# Minibinder mutations against flagellar FliJ

The target is the flagellar FliJ protein from Erwiniaceae.

Target sequence: MPYNKIHNLYQIYHDQVQFKKNACVQKINQLKSDVAGYRAQRAVLALSLSSQWQQLDGQALSREAIFVIKRKEALLLANYNRIGLIIEELKEIIISSEAEMADLNKVQIGYAKKKEKWSFLNKEVKRVRKRKVMSREELHINESLTCRMELLR

Starting minibinder sequence: MEREKALFEPEMGANLAFMRERVRRAPTPRLRRRKERIIDRAERSQRSNRRFFDRMIRLEERDR

The two are predicted to dock like this:
């Protein structure tokens, strides 16, 4: 019944969960960075959309020129919306990864509690063994003293 | 104008098809609904642009 071996096993499990947690954190951070990049791209597209008509204020435009401008506007908006879908997909993956992280935290706390329990039990076993050795030594001394006293009769 | 419309229509069709496929794969009803709002905007915009382009073509033909 090697309580220190059981303690060490739970330390290994705790460390294995920590490794998985670290990988999950790196994944979440990369995803958040990707979302920020896509949001910046979408902000540039939004500025392009809003500024496109301002540059033409007060100008007389042919039907062909208006047609070209509207086609460009439509393509900018299509890209804006496409990036919006990508952002929503990444946010869903982030939510899923954060849920996985919460589960890993629960598991790790469990292993930490079991490790603490077996550490305490190992210390208790050592204390009991020390008391038994001391009690046997006291008994041996008492028996030796008893034998000595009988011989002086 | 007709050449411009002919270039625009396939590109917008492909873009909408791409977006519809991604919505189809949404894992939860809440997320699917959020994506559907984005696609609904894109589809409304495409319909509005199609009507606009058709009107401009008709006006150009009328003025010839």
């Amino acid at each position: 019944m090697p309580y220190n071996k059981i303690h060490n096993l739970y330390q290994i499990y705790h460390d294995q969960v920590q490794f998985k947690k670290n990988a999950c954190v790196q994944k979440i951070n990369q995803l958040k960075s990707d979302v920020a990049g896509y949001r910046a791209q979408r902000a540039v597209l939004a500025l392009s959309l809003s500024s496109q008509w301002q540059q033409l204020d007060g100008q007389a435009l042919s039907r062909e020129a208006i047609f070209v401008i509207k086609r460009k506007e439509a393509l900018l908006l299509a890209n804006y919306n496409r990036i919006g879908l990508i952002i929503e997909e990444l946010k869903e993956i982030i939510i899923s990864s954060e849920a996985e992280m919460a589960d890993l935290n629960k598991v790790q706390i469990g292993y930490a509690k079991k490790k603490e329990k077996w550490s305490f039990l190992n210390k208790e076993v050592k204390r009991v063994r020390k008391r038994k050795v001391m009690s046997r030594e006291e008994l041996h001394i008492n028996e030796s003293l008893t034998c000595r006293m009988e011989l002086l009769r | 104008m007709e050449r411009e419309k002919a270039l625009f229509e396939p590109e917008m069709g492909a873009n909408l098809a791409f977006m519809r496929e991604r919505v189809r794969r949404a894992p939860t009803p809440r997320l699917r609904r959020r994506k559907e709002r984005i696609i609904d905007r894109a589809e409304r915009s495409q319909r509005s642009n199609r009507r606009f382009f058709d009107r401009m073509i008709r006006l150009e033909e009328r003025d010839r």

Every structure and every change in binding described here is a computed prediction, not a measurement.

## Arg34Lys

Arg34Lys, in the binder's second helix, leaves predicted binding essentially unchanged. Arginine forms a salt bridge with target Glu88, and lysine forms the same one. Either long, positively charged side chain seems able to serve here. The starting design remains the incumbent.

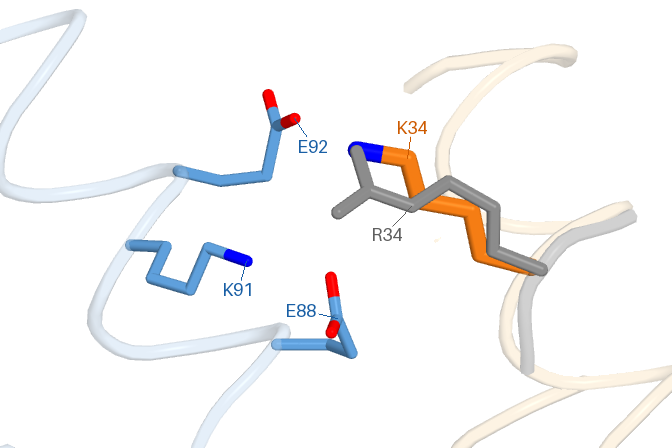
Arg34Lys near target Glu88, Lys91 and Glu92, with the old side chain in gray, the new one in orange and target residues in blue. These views use one predicted model apiece and draw its polar contacts as dashes; the text counts only contacts that most of the models share.

## Pro27Ala + Met56Asn

This pair comes out behind in the prediction. In the incumbent, Pro27 sits in the loop between the helices and only grazes target Glu92, while Met56, in the second helix, rests against target Arg63 and Phe67. The mutant cannot be placed reliably on the target, so its contacts are unknown. A more flexible loop or a short polar side chain beside the target's aromatic ring could be responsible, and the trial does not separate the two.

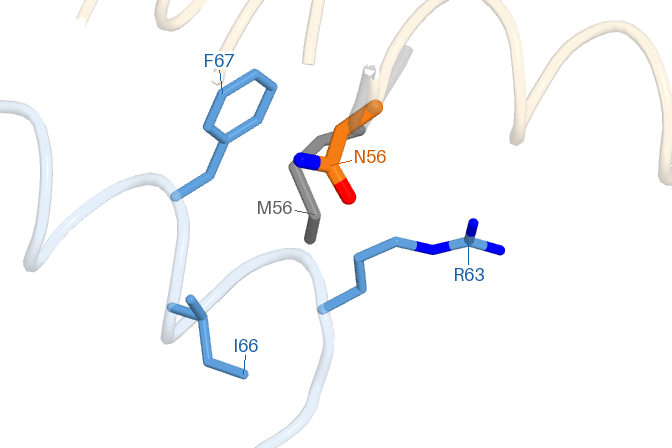
Met56Asn with target Arg63, Ile66 and Phe67.

## Met19Arg

With Met19Arg in its first helix, the binder is predicted to bind far more weakly. Methionine lies against target Asn81 and Leu85, whereas the arginine variant yields no trustworthy bound structure. A plausible reading is that a large, charged side chain fits poorly between the hydrophobic Leu85 and the target's own positive Arg82. Met19 stays.

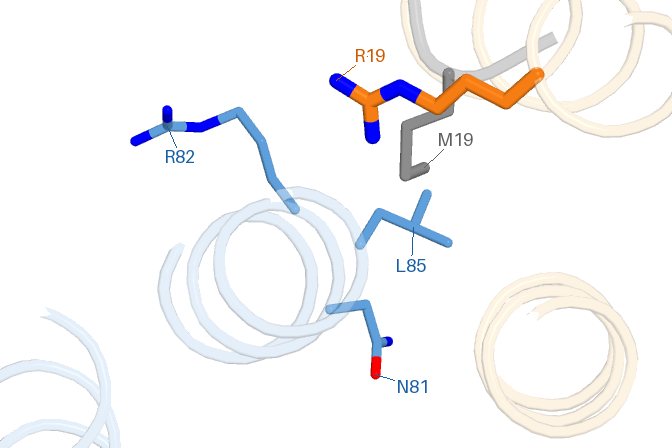
Met19Arg with target Asn81, Arg82 and Leu85.

## Glu4Asp

Glu4Asp, near the start of the first helix, is predicted to weaken binding greatly. Glutamate packs against target Phe67 and Arg71 and forms a salt bridge with the latter, despite lying near the like-charged target Glu64. The aspartate variant's position on the target is too uncertain to interpret. Aspartate keeps the charge but is one methylene shorter and less favorable in a helix, so reach or helix stability may matter here.

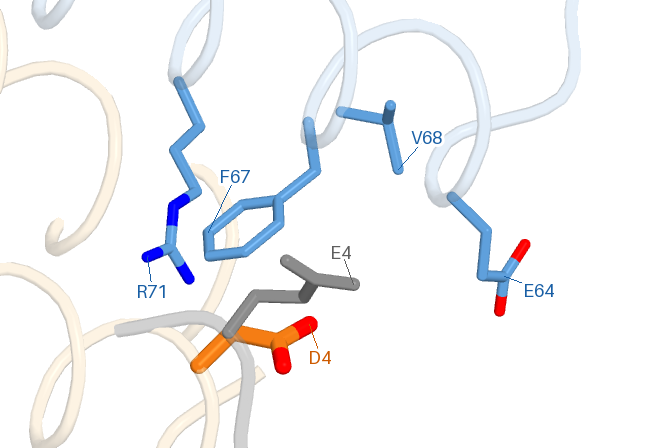
Glu4Asp with target Glu64, Phe67, Val68 and Arg71.

## Glu60Asn

The prediction puts Glu60Asn, late in the second helix, about level with the incumbent, and it is not adopted. Glutamate's salt bridge to target Arg63 gives way to a faint contact. Elsewhere, binder Phe8, Asn15 and Arg22 pick up target Leu75, Arg82 and Leu85 respectively, and binder Leu31 leaves target Glu88. The bridge appears dispensable, perhaps because binder Asp63 also pairs with that arginine.

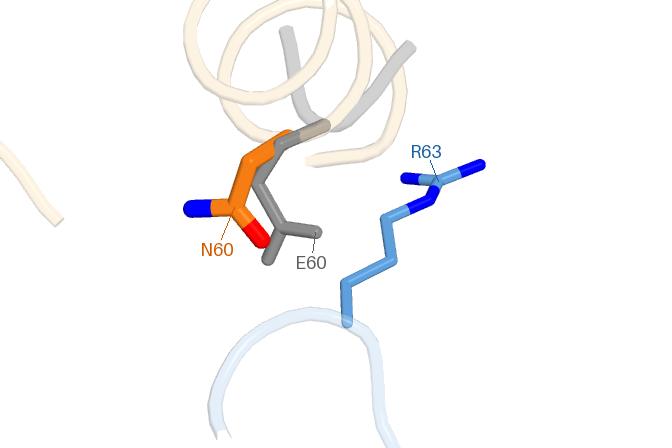
Glu60Asn with target Arg63.

## Leu31Glu + Lys35Asn

Together, these second-helix mutations are predicted to weaken binding. Leu31 packs against target Glu88 and Glu92; its replacement keeps only Glu92 and puts a negative charge beside it. Lys35 lies along target Leu85 and Glu89, forming a salt bridge with Glu89, but the shorter asparagine reaches only Leu85. The first helix gains some packing while the second loses more distant contacts. Repulsion at this acidic patch and reduced coverage are both plausible causes, and neither mutation is kept.

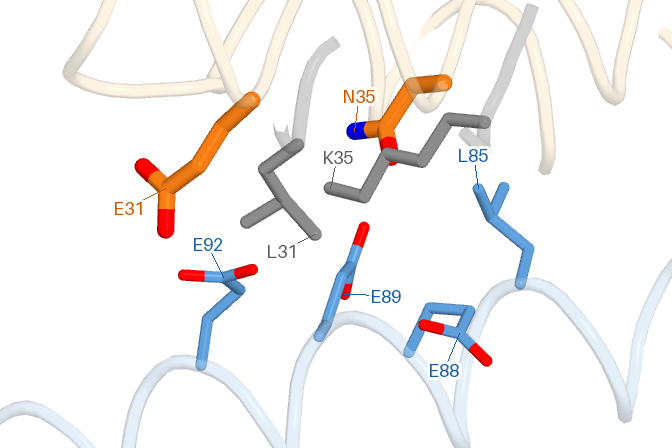
Leu31Glu + Lys35Asn with target Leu85, Glu88, Glu89 and Glu92.

## Asp63Glu

Lengthening the acid at the end of the binder's second helix with Asp63Glu gives a design that comes out behind in the prediction. Both side chains form a salt bridge with target Arg63. Binder Glu60 loses its bridge to that arginine, and binder Asn15 gains contact with target Ala78. Since Glu60Asn gives up the same bridge at no evident cost, the contacts do not explain this result well.

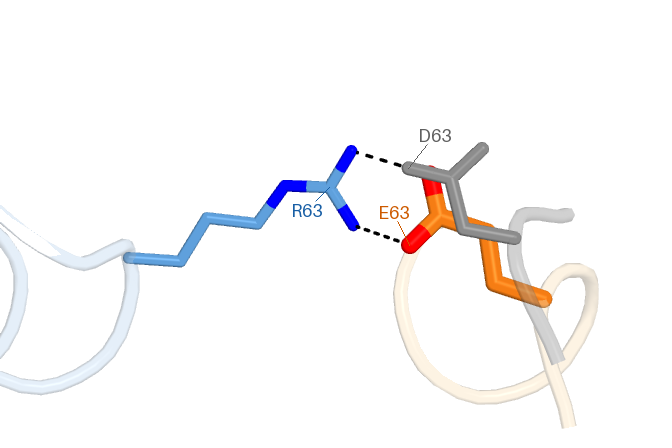
Binder mutation Asp63Glu with target Arg63.

## Ser45Gln

Ser45Gln, midway along the second helix, is predicted to bind more tightly. Serine hardly reaches target Leu77, whereas glutamine packs against it and hydrogen bonds to target Asn81. The longer side chain apparently spans a gap, offering its methylenes to the leucine and its amide to a polar partner. This design becomes the incumbent.

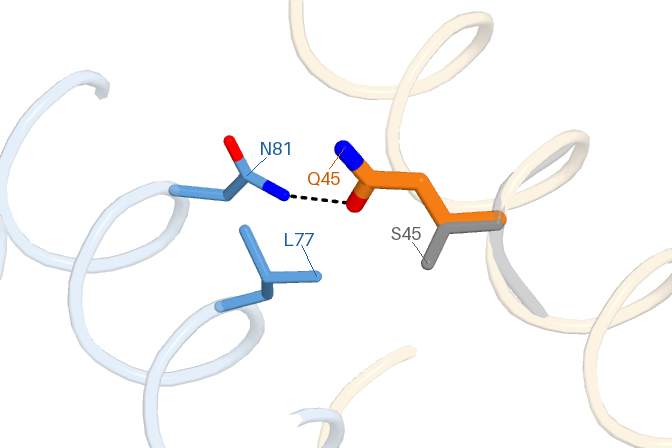
Ser45Gln with target Leu77 and Asn81.

## Phe52Trp

Phe52Trp, further along the second helix, comes out behind the new incumbent in the prediction. Phenylalanine sits against target Ile66 and Lys70, and tryptophan adds target Phe67. Binder Leu7 and Met12 also gain contacts, but binder Phe8 loses target Arg71, and binder Met56 and Glu60 lose their interactions with target Arg63. The larger ring may be hard to accommodate among its present neighbors, so that wider contact at one position costs fit elsewhere.

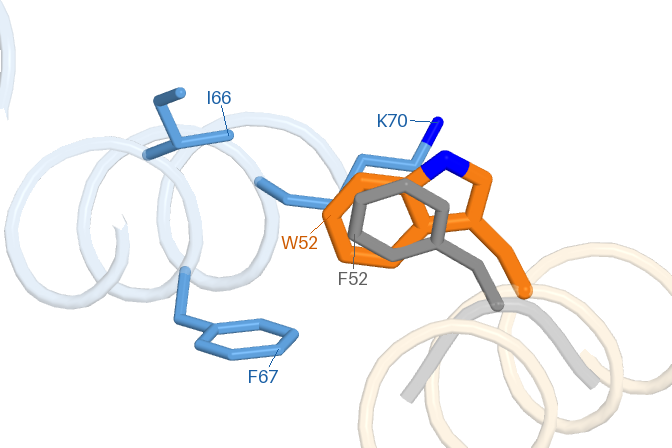
Phe52Trp with target Ile66, Phe67 and Lys70.

## Thr28Ser + Glu60Ala

The design carrying both mutations is predicted to bind more weakly and is set aside. In the binder's loop, Thr28 brushes target Glu92, while serine makes no lasting contact. In the second helix, alanine cannot keep Glu60's salt bridge to target Arg63. Binder Arg22 gains packing on target Leu85. Given the neutral result for Glu60Asn, the missing bridge is an unconvincing explanation by itself, and either mutation could contribute.

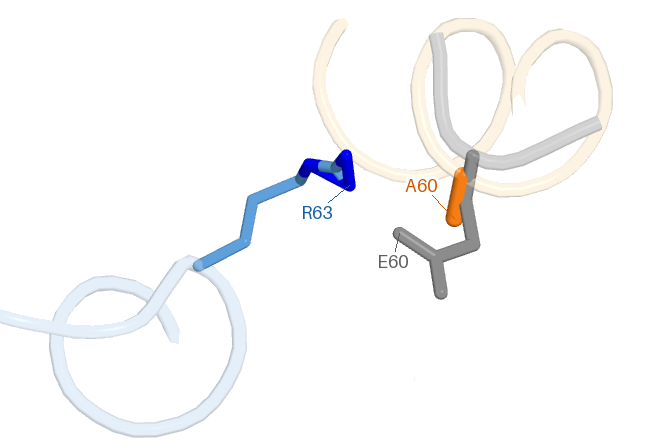
Glu60Ala with target Arg63.

## Ala42Thr

Ala42Thr, in the second helix, is predicted to strengthen binding and joins Gln45 in the incumbent. Alanine simply rests against target Asn81, while threonine hydrogen bonds to it. Binder Glu4, Met12 and Phe18 also gain packing on target Arg71, Leu75 and Ile86 respectively. A small hydroxyl-bearing side chain seems well matched to the asparagine's amide, adding a polar interaction with little extra bulk.

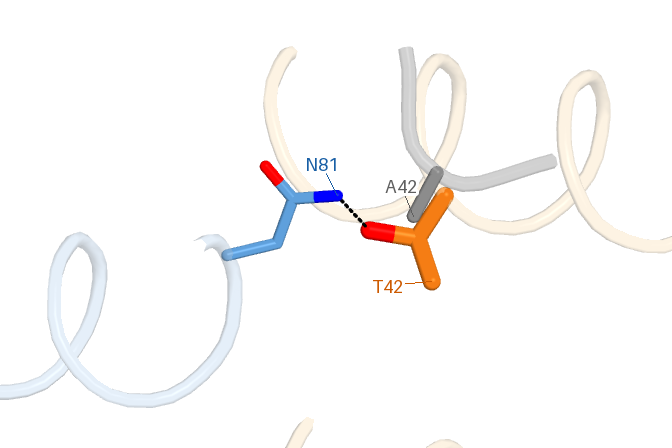
Ala42Thr with target Asn81.

## Glu4Lys

Reversing the charge in the first helix with Glu4Lys is predicted to weaken binding. In the incumbent, glutamate packs against target Phe67, Val68 and Arg71 and forms a salt bridge with Arg71. Lysine abandons all of this for a bridge to target Glu64, and binder Phe18, Arg34 and Met56 lose contacts too. Taken with Glu4Asp, this suggests that the position needs both the negative charge and the length of glutamate.

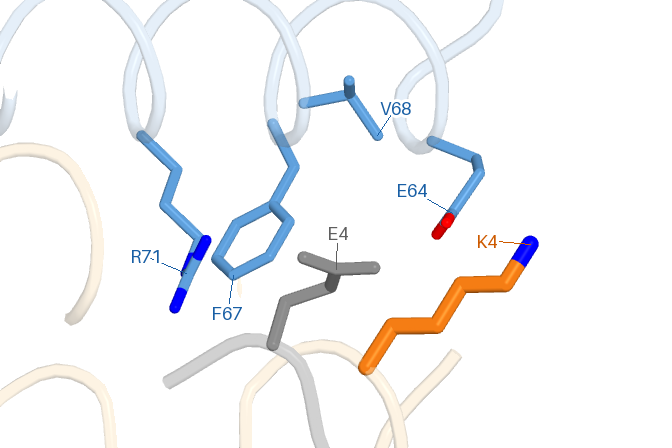
Glu4Lys with target Glu64, Phe67, Val68 and Arg71.

## Met1Val + Glu60Gln

In the prediction, this pair falls behind the incumbent. At the binder's N-terminus, Met1 spreads over target Arg63, Glu64 and Phe67; valine packs only on Phe67, with a backbone hydrogen bond to Glu64. In the second helix, Gln60 scarcely meets target Arg63, so the salt bridge is gone. Binder Met12 gains a contact, while Phe8, Phe18 and Leu59 each lose one. Thinner coverage around target Arg63 may be the cause, but it cannot be assigned to one mutation.

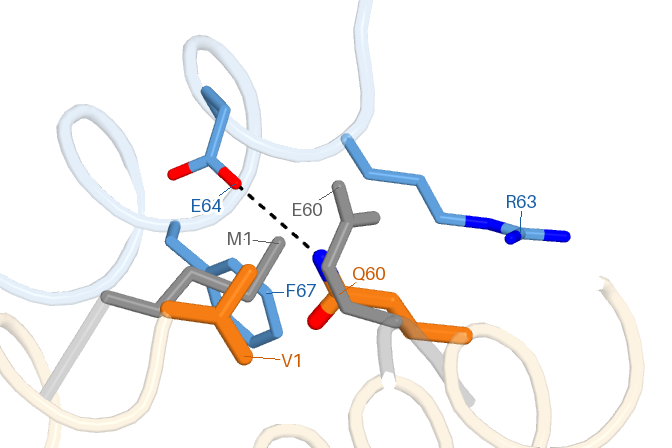
Met1Val + Glu60Gln with target Arg63, Glu64 and Phe67.

## Met19Gln + Arg41Lys + Phe52Trp + Met56Glu

This combination comes out ahead in the prediction, and all four mutations enter the incumbent. In the first helix, Met19 contacts target Asn81, Arg82 and Leu85, of which glutamine keeps only Leu85. In the second, Lys41 loses the hydrogen bond that arginine makes to target Asn81. Trp52 again adds target Phe67 to Ile66 and Lys70, and Glu56 stays on Phe67 but gives up methionine's contact with target Arg63.

Elsewhere, binder Asn15 gains a hydrogen bond to the backbone of target Ala78, and binder Met12 reaches target Ala74. Binder Glu4 loses its packing on target Arg71, and binder Leu59 and Glu60 lose their interactions with target Arg63.

These mixed changes do not clearly explain the gain, and no single mutation can be credited. Phe52Trp is unfavorable alone in an earlier incumbent, so its effect may depend on its surroundings, or the other mutations may outweigh it. Position 19 evidently tolerates a neutral polar side chain in this setting, which suggests that arginine's trouble is charge or size.

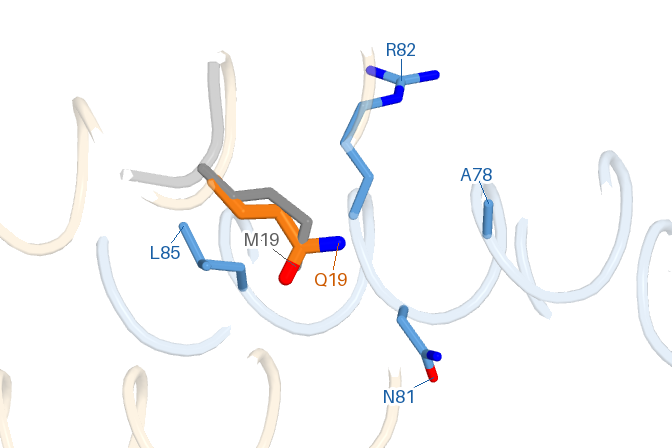
Met19Gln with target Ala78, Asn81, Arg82 and Leu85.

## Asn49Trp

The second-helix mutation Asn49Trp is predicted to bind more weakly. In the incumbent, asparagine only skims target Lys70 and Ala74, whereas tryptophan packs against target Glu73, Ala74 and Leu77. The added contact does not account for the outcome. One possibility is that the bulky ring sits awkwardly on this partly charged surface. Asn49 is retained.

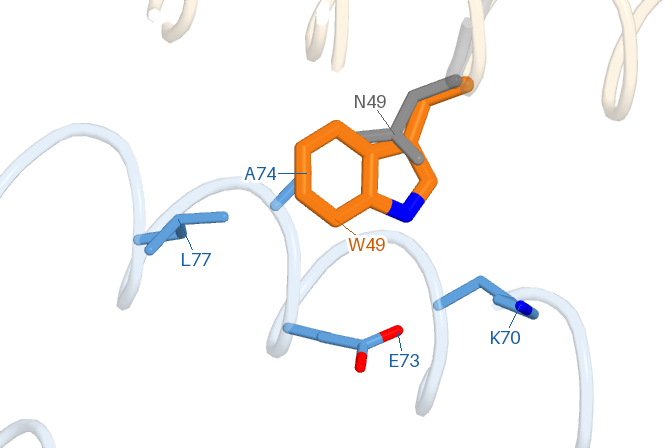
Asn49Trp with target Lys70, Glu73, Ala74 and Leu77.

## Pro10Gln + Lys35Leu

These two mutations are predicted to strengthen binding, and both are carried forward. Position 10, in the first helix, has no persistent target contact before or after. In the second helix, Leu35 keeps lysine's packing on target Leu85 and Glu89 without the salt bridge, and binder Gln45 loses contact with target Leu77.

Removing a proline may steady the first helix, and leucine is a natural hydrophobic partner for target Leu85, but their contributions are not separated. The earlier Asn35 loses both the bridge and the packing on Glu89, which hints that coverage matters more than charge here.

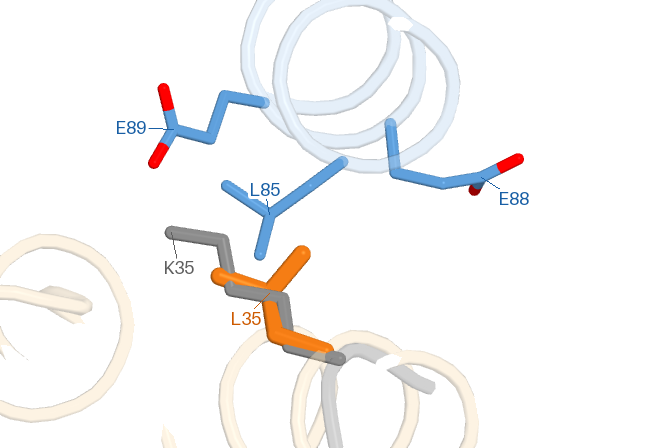
Lys35Leu with target Leu85, Glu88 and Glu89.

## Arg55Glu

Arg55Glu, in the second helix, makes no appreciable difference to predicted binding. Neither side chain holds a contact with the target, which probably explains why a full charge reversal is tolerated. The incumbent keeps Arg55.

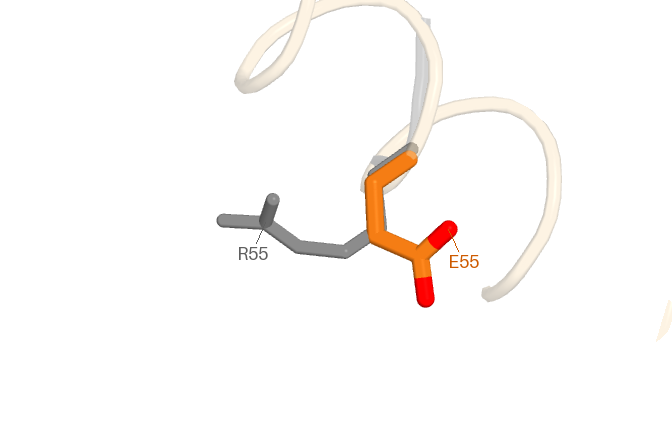
Arg55Glu, with no target residue close enough to be drawn.

## What the target wants from a binder

The best design carries Pro10Gln + Met19Gln + Lys35Leu + Arg41Lys + Ala42Thr + Ser45Gln + Phe52Trp + Met56Glu. It comes out far ahead of the starting design in the prediction, with a confidently modelled interface.

Final sequence: MEREKALFEQEMGANLAFQRERVRRAPTPRLRRRLERIIDKTERQQRSNRRWFDREIRLEERDR

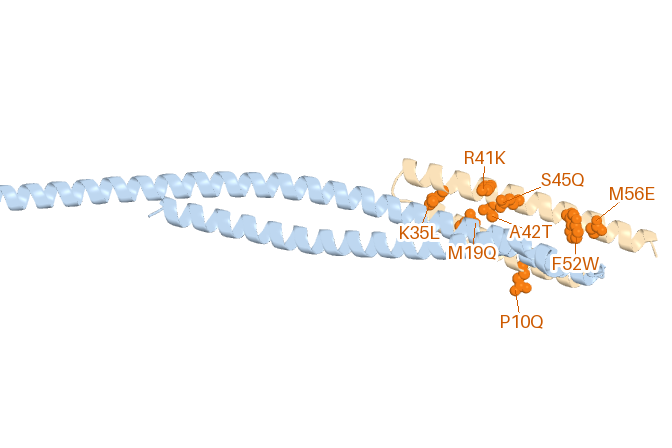
The final complex, with the target in pale blue, the binder in pale orange and side chains that differ from the start as orange spheres.

The predictions favor a binder that covers the helical face from target Arg63 to Glu92 with hydrophobic packing and well-placed polar partners. Binder Met1, Trp52, Phe53 and Ile57 gather around target Phe67, while binder Phe8 and Met12 cover the stretch from target Arg71 to Ala78. Binder Leu35 and Ile38 meet target Leu85, and binder Phe18 meets target Arg82 and Ile86. Several of these positions are never varied, so their importance is inferred from the structure.

The clearest gains come from giving target Asn81 neutral hydrogen-bonding partners: threonine at binder position 42 and glutamine at 45. The predictions also favor glutamate at binder position 4 for target Arg71, and aspartate at 63 for target Arg63. The target's acidic Glu88, Glu89 and Glu92 are met by binder Arg34, Arg22 and Arg30, with lysine serving equally well at 34. The salt bridges from binder positions 35 and 60 appear optional.

The predictions argue against shortening or reversing the charge of binder Glu4, placing arginine at 19 or tryptophan at 49 and, less certainly, putting an acid at 31. Neither a larger contact area nor an extra salt bridge guarantees tighter predicted binding, and tryptophan at 52 is supported only alongside the mutations that accompany it.